# Designing an antibody Fv against a CopG family regulator

The target is a CopG family transcriptional regulator from the Terrabacteria group, possibly just one domain of it.

Target sequence: MTKRTEPSILQNFDTEIAELIAKNRGISIMDALRIFLASKTHEMLENDEMKLWYFSPLAVFDMWENEEATGDPGNSLYLRGDEIE

Starting Fv (each chain numbered sequentially; H: marks heavy, L: light, and no prefix the target): VH: QVQLPESGPRLVKPSETLSLTCSVSGESINGKYQSWTWIRQHPGKGLEWIGNINYLEYAYYSPSLKTRLTISIDTSKNQFYLRLNSATAADTAVYYCARVHLGPVKKGGHFDLMDVWGQGTTVTVSS VL: DIVMTQSPLSLPVTPGEPASISCRSSQSLDLGIGISLLDWYLQKPGQSPQLLIYLASNRFSGVPDRFSGSGSGTYFTLKISRVEAEDVGVYYCMQSFFNLPTFGQGTKVEIK

Predicted starting complex, target first:
């Protein structure tokens, strides 16, 4: 079985990311939280083996933005090996 | 090249507010893959992280300083700031600003690292 | 808080000889993607800190290849294969956990 990230760690990150989404998109915190909890980025955060909660909230937010733009959080520069122009 | 000169009063009286400015030159402070950090170093001692601010103007603070600390950013002036209320002698230190920016990782991907530091400014809190 | 403990705290060296500094963390610094959140800085006399090694083993741009980093979990090492006079200063390890980065107490490297 894949180990899940500890609930208290997830709750803290869910709050931090929802605040960044709400501020960036000009939406309510509750709508931002619903969006994030349904995302592939959140699914990756739940997987304790990935240890994404060691990244900054801004880094995890970038993964979510890439998911929104491309369908794949793996397109984030934090996860992708491509050089930045 | 990016430079991060710190500025502000060198002497602060106890109970007053310690206020510092970091002026960013050589690039825009408004980049999405950057964030801006304050670090301090007490006399004869090591380094202490104070806090960080990102391009969304969301700030993160050291828990020990959080109740007295404000970090803010002004993109039009290309500057970010430190305000530490109710200063005491324990706040006497050299204060550095630093840039956090992406560095490549051998296994692929990128990670945040403090790659550019200012020269530091000494602040003394004394009667 | 994650406590970082460096050893030794003072390291007198002879130019041309190797040097080694260790750093131990109170918790594992490993990420699930094979990366450790451990950076090394050098603060030369009268200067601000400069980044040497990030994520345990990656040399920062412009850092000479005589510097190398290794380790994982809770134990990390910085090595200088042949010390030069310009390598004097205080070396700090830092765990780079975003919400509260913490530094070791420093290792002062000086010519004996």
């Amino acid at each position: 079985m894949t180990k899940r990230t500890e609930p208290s760690i997830l709750q803290n990150f869910d709050t931090e990311i929802a605040e960044l989404i709400a501020k960036n998109r000009g939406i309510s915190i509750m709508d931002a939280l619903r969006i994030f909890l349904a995302s592939k980025t959140h699914e990756m955060l739940e997987n304790d083996e990935m240890k994404l909660w060691y990244f900054s909230p801004l880094a995890v937010f970038d993964m979510w933005e890439n998911e929104e733009a491309t369908g794949d959080p793996g397109n984030s520069l934090y996860l992708r090996g491509d050089e930045i122009e | 090249q990016v430079q991060l000169p710190e500025s502000g009063p060198r002497l602060v009286k106890p109970s007053e507010t310690l206020s510092l400015t970091c002026s960013v030159s050589g690039e825009s402070i408004n980049g999405k893959y950057q964030s801006w950090t304050w670090i301090r170093q007490h006399p004869g001692k090591g380094l202490e992280w104070i806090g960080n601010i990102n391009y969304l103007e969301y700030a993160y603070y050291s828990p020990s300083l959080k109740t007295r600390l404000t970090i803010s950013i002004d993109t039009s002036k290309n500057q970010f700031y430190l305000r530490l209320n109710s200063a005491t002698a324990a706040d006497t230190a050299v204060y550095y600003c630093a840039r956090v920016h992406l560095g490549p990782v051998k296994k692929g991907g990128h990670f945040d690292l403090m790659d550019v530091w200012g020269q530091g400014t000494t602040v003394t809190v004394s009667s | 808080d994650i406590v970082m403990t460096q050893s030794p705290l003072s390291l007198p060296v002879t130019p041309g000889e190797p040097a080694s500094i260790s750093c131990r963390s109170s918790q594992s610094l490993d990420l699930g993607i094979g990366i450790s959140l451990l950076d090394w800085y050098l603060q030369k006399p009268g200067q601000s800190p400069q980044l040497l090694i990030y994520l345990a083993s990656n040399r920062f741009s412009g850092v000479p290849d005589r510097f190398s980093g290794s380790g994982s979990g809770t134990y990390f090492t910085l090595k200088i294969s042949r010390v030069e006079a310009e390598d004097v200063g205080v070396y700090y390890c830092m765990q780079s956990f975003f919400n509260l980065p913490t530094f070791g107490q420093g290792t002062k490297v000086e010519i004996k």

All structures and binding outcomes here come from a prediction model, not from measurement.

## 1. H:L56I + L:F97L

H:L56, in CDR-H2, rests against L20, N24 and F61, with a backbone hydrogen bond to K23. L:F97, in CDR-L3, lies against Y54. The pair is predicted to strengthen binding and becomes the running best.

H:I56 packs against K23, N24 and F61 without that bond, L:L97 keeps Y54, and L:N99 reaches P57. Both sites stay hydrophobic, so the gain may reflect shape, though neither replacement can be credited alone.

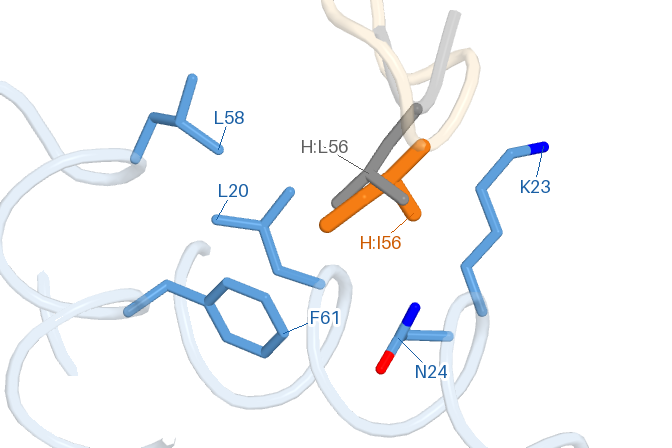
H:L56I beside L20, K23, N24, L58 and F61, with the old side chain gray, the new one orange and target residues blue. Dashes in these pictures mark polar contacts in a single prediction; the discussion ignores those that don't recur across predictions.

## 2. H:Y58H + H:D112L

H:Y58, in CDR-H2, hydrogen-bonds to E19 and leans on E19 and L20. H:D112, in CDR-H3, hydrogen-bonds to S56 and Y78. Computed binding falls sharply.

The model finds no reliable placement for this candidate. Leucine cannot accept aspartate's hydrogen bonds, a plausible cause, but the histidine may also contribute.

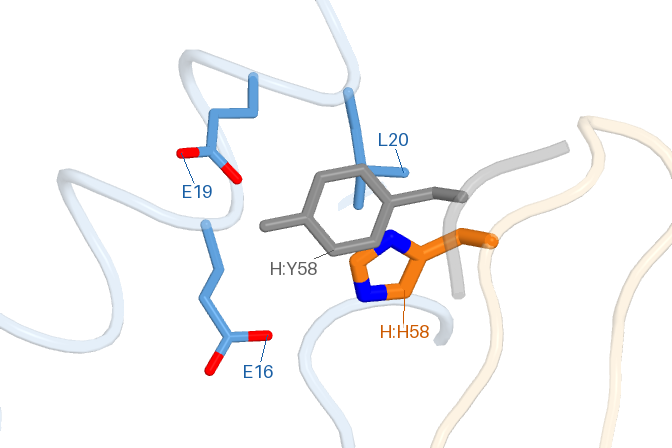
H:Y58H near E16, E19 and L20.

## 3. L:I35Y

L:I35, in CDR-L1, has no lasting contact with the target. The candidate comes out behind in the prediction.

The tyrosine finds no partner either, while H:Y33 loses its packing against Y78. Any effect seems indirect.

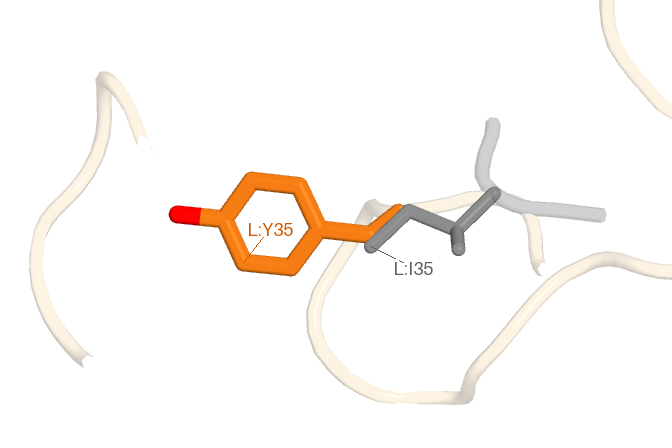
L:I35Y, with no target residue close enough to draw.

## 4. H:G103L

H:G103 sits in CDR-H3 without steadily touching the target. With leucine here, the Fv is far less likely to bind, by the model.

No convincing complex forms. Glycine permits backbone angles and tight spacing that leucine does not, and the loop may need that freedom.

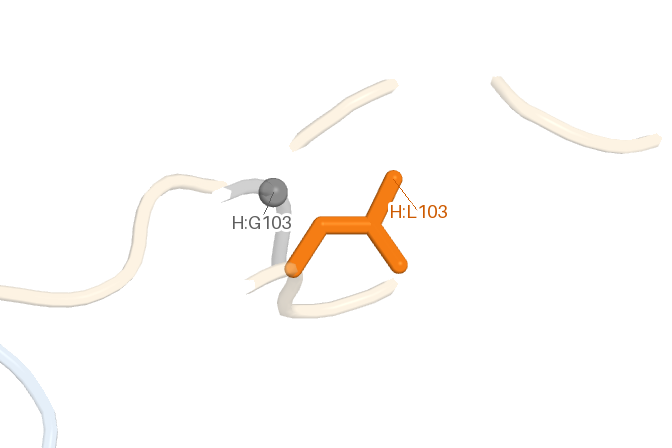
H:G103L, with no target residue within drawing range.

## 5. H:Y58W

H:Y58 offers its hydroxyl to E19 and its ring to E19 and L20. Tryptophan is predicted to diminish binding.

The larger ring lies against E16, L20, P57 and L58 and gives up E19. H:Y55 loses L58, and H:I56 loses K23 and N24, suggesting that the added bulk displaces its neighbours.

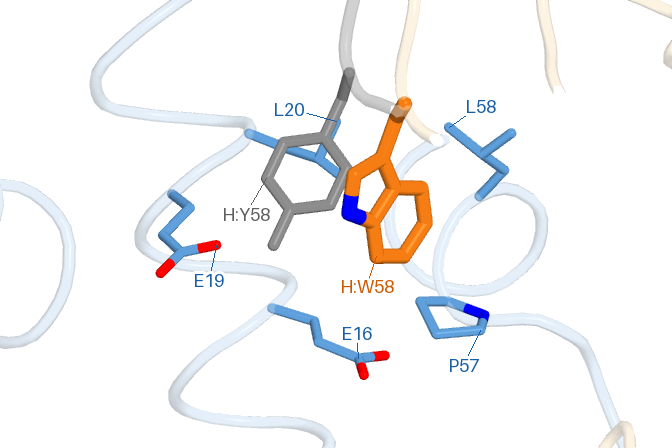
H:Y58W among E16, E19, L20, P57 and L58.

## 6. H:F111L

H:F111, in CDR-H3, packs against F55. This replacement is predicted to weaken binding greatly.

The model cannot settle on a bound arrangement. Leucine is hydrophobic too, so the site probably needs the size or flat face of a ring.

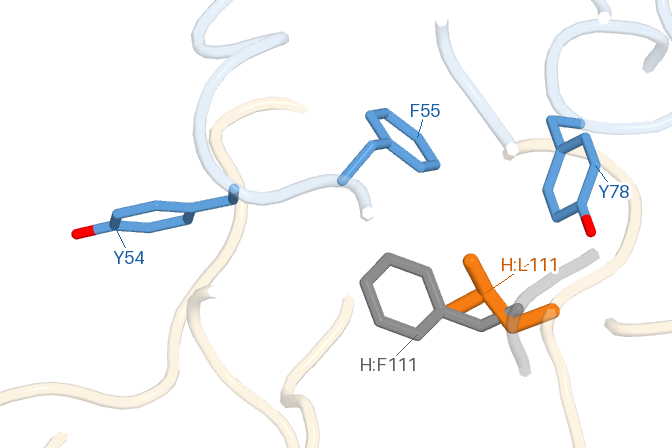
H:F111L near Y54, F55 and Y78.

## 7. H:Y60T

H:Y60, in CDR-H2, covers E16 and P57. Computed binding goes down.

The resulting pose is uncertain. Aromatic rings stack well on proline, and threonine is probably too short to take over that role.

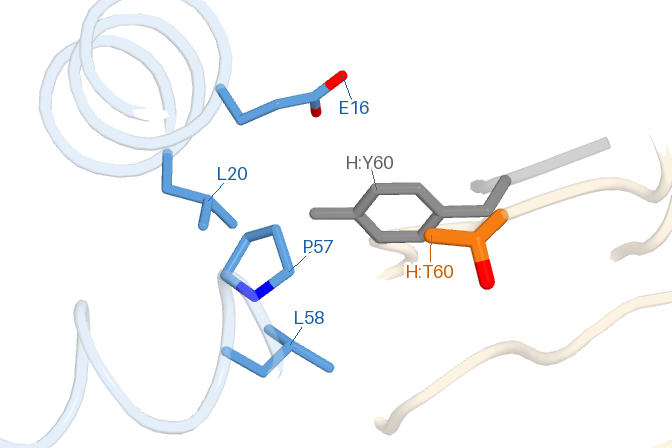
H:Y60T near E16, L20, P57 and L58.

## 8. H:Y33R + H:K107N

H:Y33, in CDR-H1, hydrogen-bonds to D62 and packs against D62, L77 and Y78. H:K107, in CDR-H3, has no stable partner on the target. The candidate comes out far behind in the prediction.

No dependable pose emerges. Arginine could pair with D62 but may substitute poorly for the ring beside L77 and Y78. The asparagine's share is unknown.

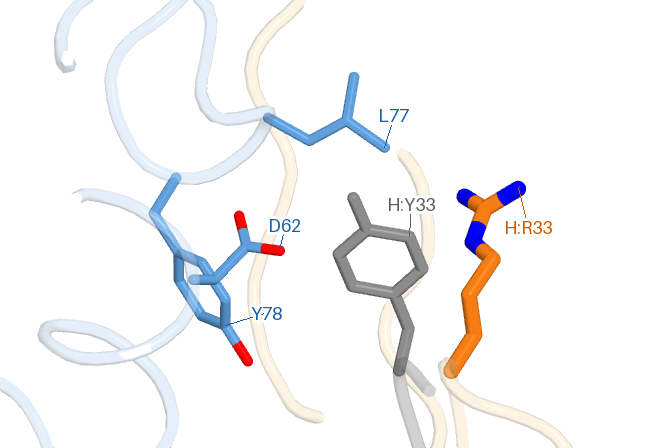
H:Y33R beside D62, L77 and Y78.

## 9. H:Y60W + H:G109A

H:Y60 lies on E16 and P57, while H:G109, in CDR-H3, forms a backbone-to-backbone hydrogen bond with R80. Together the replacements are predicted to diminish binding severely.

The complex is too uncertain to read contacts from. Tryptophan may crowd its site, or alanine may disturb the loop; the two cannot be separated.

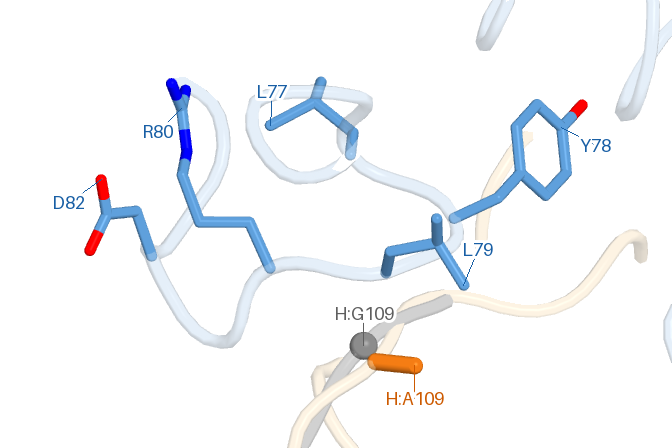
H:G109A near L77, Y78, L79, R80 and D82.

## 10. L:L29Y

L:L29, in CDR-L1, only grazes Y54. Tyrosine is predicted to boost binding, and this candidate becomes the running best.

The new ring also just brushes Y54, so the contacts do not explain the gain.

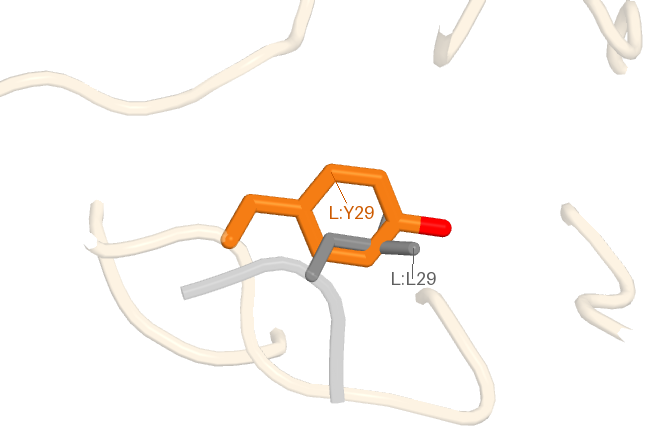
L:L29Y, with no target residue near enough to show.

## 11. H:E57D

H:E57, in CDR-H2, makes marginal contact with K23. Computed binding is about unchanged, and the running best keeps glutamate.

Aspartate packs against K23 and gains a salt bridge and a backbone hydrogen bond to it. Such pairings may yield little because both charges must give up contact with water.

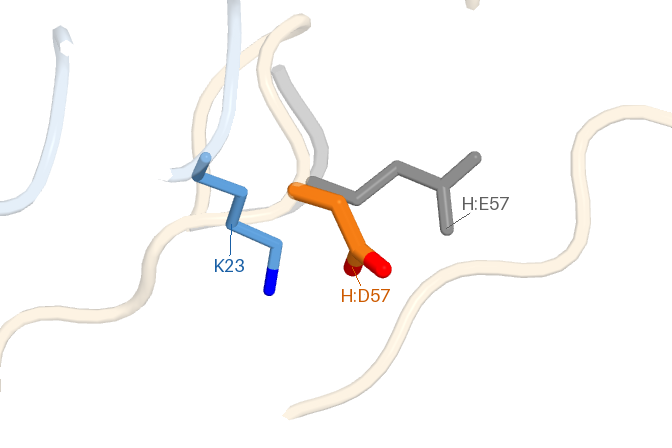
H:E57D next to K23.

## 12. H:G109L

H:G109 meets the target only through its backbone bond with R80. With leucine, the Fv is more likely to bind, by the model, and becomes the running best.

Leucine trades that bond for packing against F55 and L79. H:V105 now touches G81, H:G108 bonds to the G81 backbone, and H:H110 shifts its hydrogen bonding from L77 to Y78. H:Y58 loses its bond to E19. Covering the hydrophobic patch probably outweighs the losses, and candidate 9 evidently did not mean that position 109 requires glycine.

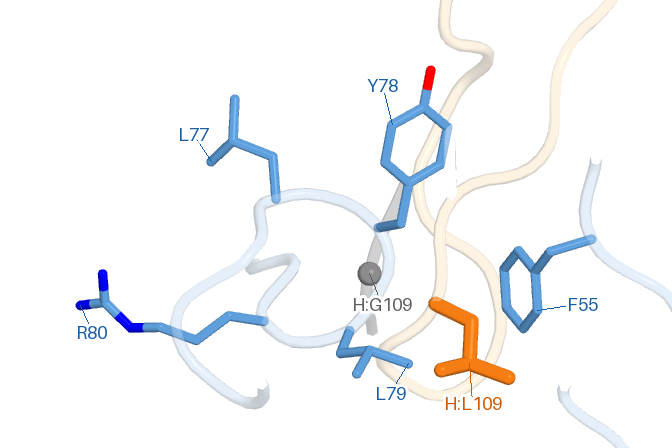
H:G109L among F55, L77, Y78, L79 and R80.

## 13. H:P104E

H:P104, in CDR-H3, makes no persistent target contact. Computed binding drops steeply.

Glutamate makes none either. H:V105 loses G81, H:L109 loses F55, and H:H110 loses its bond to Y78, although H:K32 gains a salt bridge to D62 and H:Y58 regains its E19 bond. Proline may brace the loop, and nearby D82 and E85 may repel an acid.

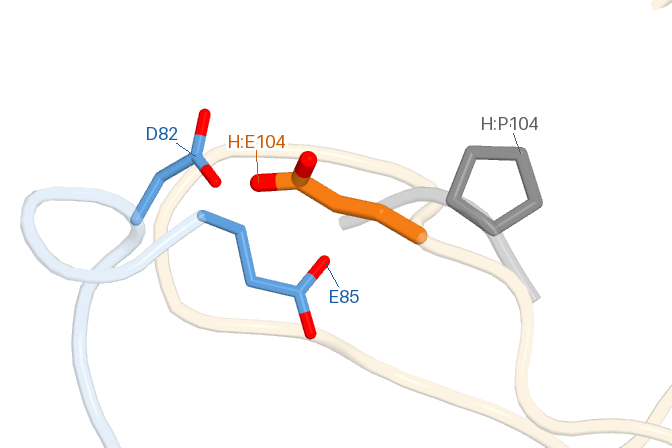
H:P104E near D82 and E85.

## 14. H:I56L + L:L97F

These replacements restore the starting residues. H:I56 currently packs against L20, K23, N24 and F61, and L:L97 against W53 and Y54. The reversal is predicted to weaken binding markedly.

H:L56 misses K23, and although L:F97 keeps both aromatic partners, L:F98 loses W53. This supports candidate 1, again only as a pair.

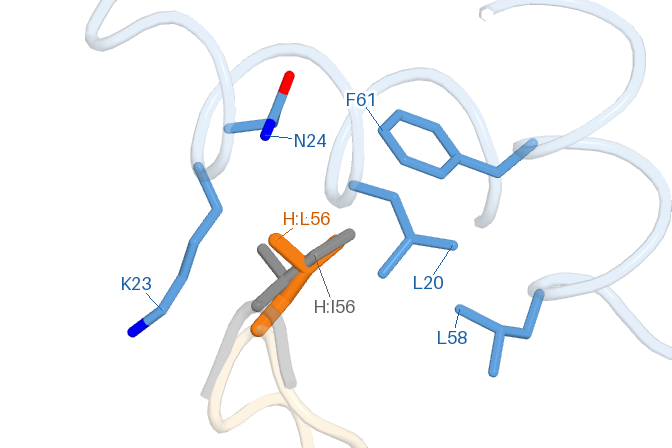
H:I56L beside L20, K23, N24, L58 and F61.

## 15. L:I35Y

L:I35 still lacks steady target contact in a running best that now includes L:Y29 and H:L109. The candidate comes out roughly level in the prediction and is not kept.

The tyrosine only skims Y54. The penalty seen in candidate 3 is absent, suggesting that a replacement's effect depends on the surrounding design.

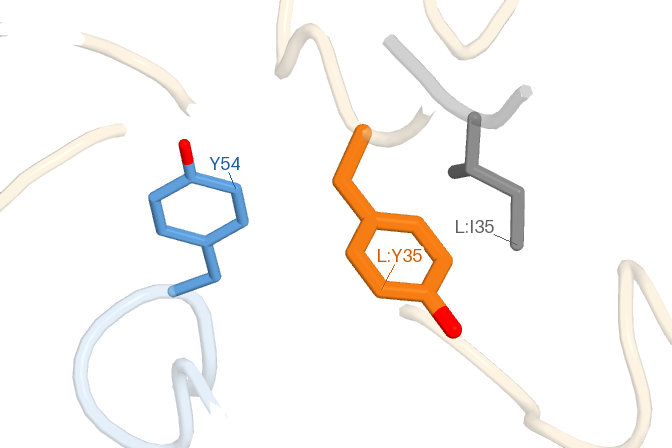
L:I35Y near Y54.

## 16. H:I56W

H:I56 sits against L20, K23, N24 and F61. Tryptophan makes the Fv much less likely to bind, by the model.

It keeps L20, N24 and F61 and bonds to K23 through its backbone. However, H:Y58 stops packing against K23 and H:D112 loses its bond to S56. The large ring may shift the whole Fv, a cost not repaid by new polar pairings of H:K32 with D62 and H:Y58 with E19.

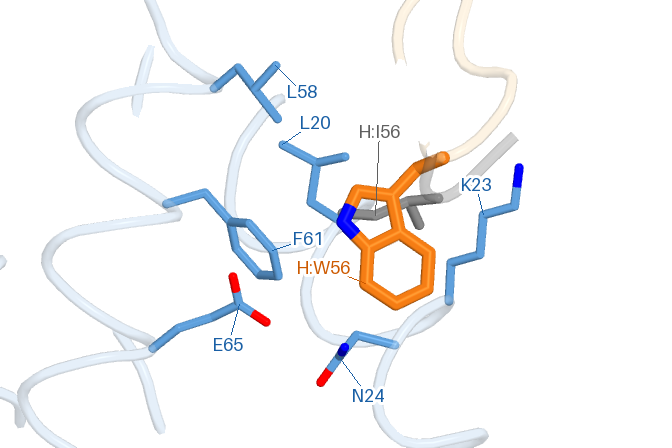
H:I56W among L20, K23, N24, L58, F61 and E65.

## 17. H:Y58S

H:Y58 now lies against E19, L20 and K23 without a hydrogen bond. Computed binding hardly moves, so the tyrosine stays.

Serine scarcely reaches L20 and K23, while H:E57 gains a backbone hydrogen bond to K23. The ring appears dispensable here, which fits crowding as the explanation for candidate 5.

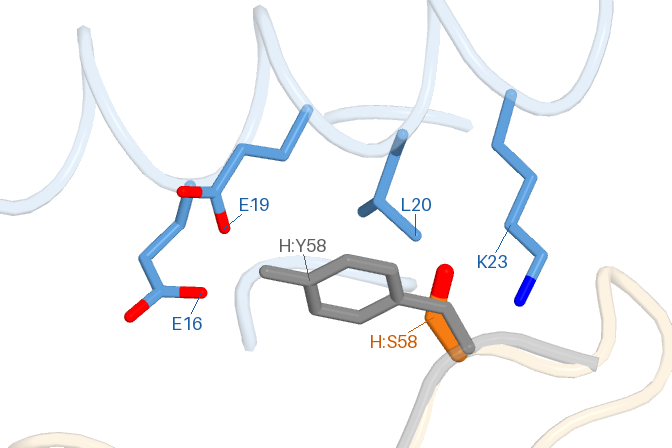
H:Y58S near E16, E19, L20 and K23.

## 18. L:S36Y

L:S36, in CDR-L1, has no regular contact with the target. Tyrosine is predicted to leave binding much the same and is not carried forward.

It touches Y54 only faintly. L:L31 gains W53 while L:D30 loses its backbone bond to Y54, changes that may cancel.

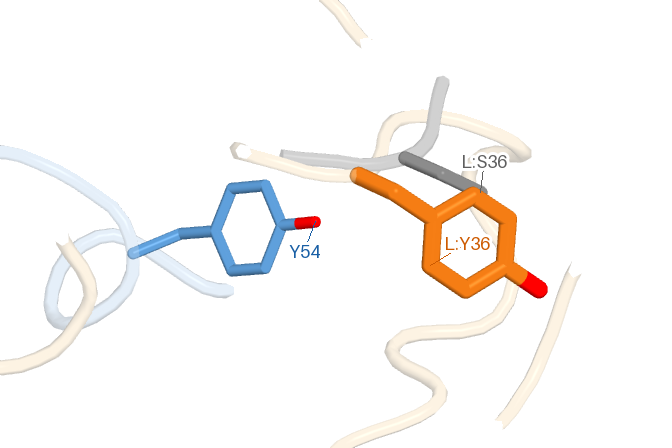
L:S36Y near Y54.

## The final design

The overall best is candidate 12, carrying H:L56I + H:G109L + L:L29Y + L:F97L. It comes out far ahead of the start in the prediction, with a confidently modelled interface.

Final Fv: VH: QVQLPESGPRLVKPSETLSLTCSVSGESINGKYQSWTWIRQHPGKGLEWIGNINYIEYAYYSPSLKTRLTISIDTSKNQFYLRLNSATAADTAVYYCARVHLGPVKKGLHFDLMDVWGQGTTVTVSS VL: DIVMTQSPLSLPVTPGEPASISCRSSQSYDLGIGISLLDWYLQKPGQSPQLLIYLASNRFSGVPDRFSGSGSGTYFTLKISRVEAEDVGVYYCMQSLFNLPTFGQGTKVEIK

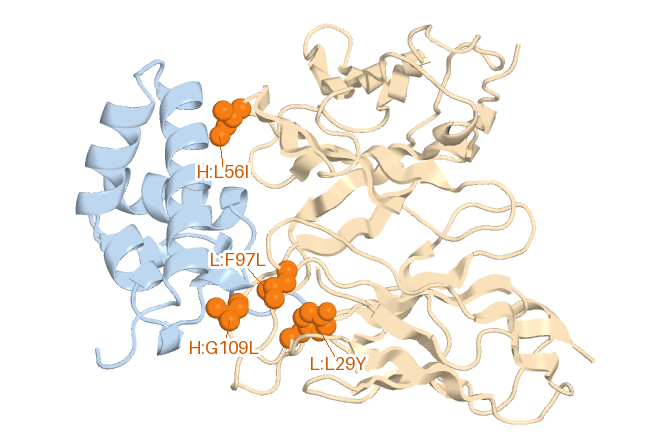
The final complex, with the target pale blue, the binder pale orange and side chains that differ from the start as orange spheres.

## What this target wants from a binder

The predictions favor hydrophobic side chains of well-matched size. In CDR-H3, that means leucine at H:109 against F55 and L79, and an aromatic ring at H:111 against F55. In CDR-H2, they favor tyrosine at H:60 over E16 and P57, and isoleucine at H:56 against L20, K23, N24 and F61. The isoleucine is supported together with leucine at L:97, beside W53 and Y54. Tyrosine at L:29 helps for reasons the contacts leave open.

H:Y33, bonded to D62, and H:D112, bonded to S56 and Y78, look worth keeping, though each was changed only as part of a pair. H:G103 and H:P104 seem to matter through loop shape.

The predictions argue against tryptophan at H:56 or H:58, threonine at H:60, leucine at H:103 or H:111, and glutamate at H:104. An added salt bridge to K23, or tyrosine at L:35 or L:36, brings no computed benefit.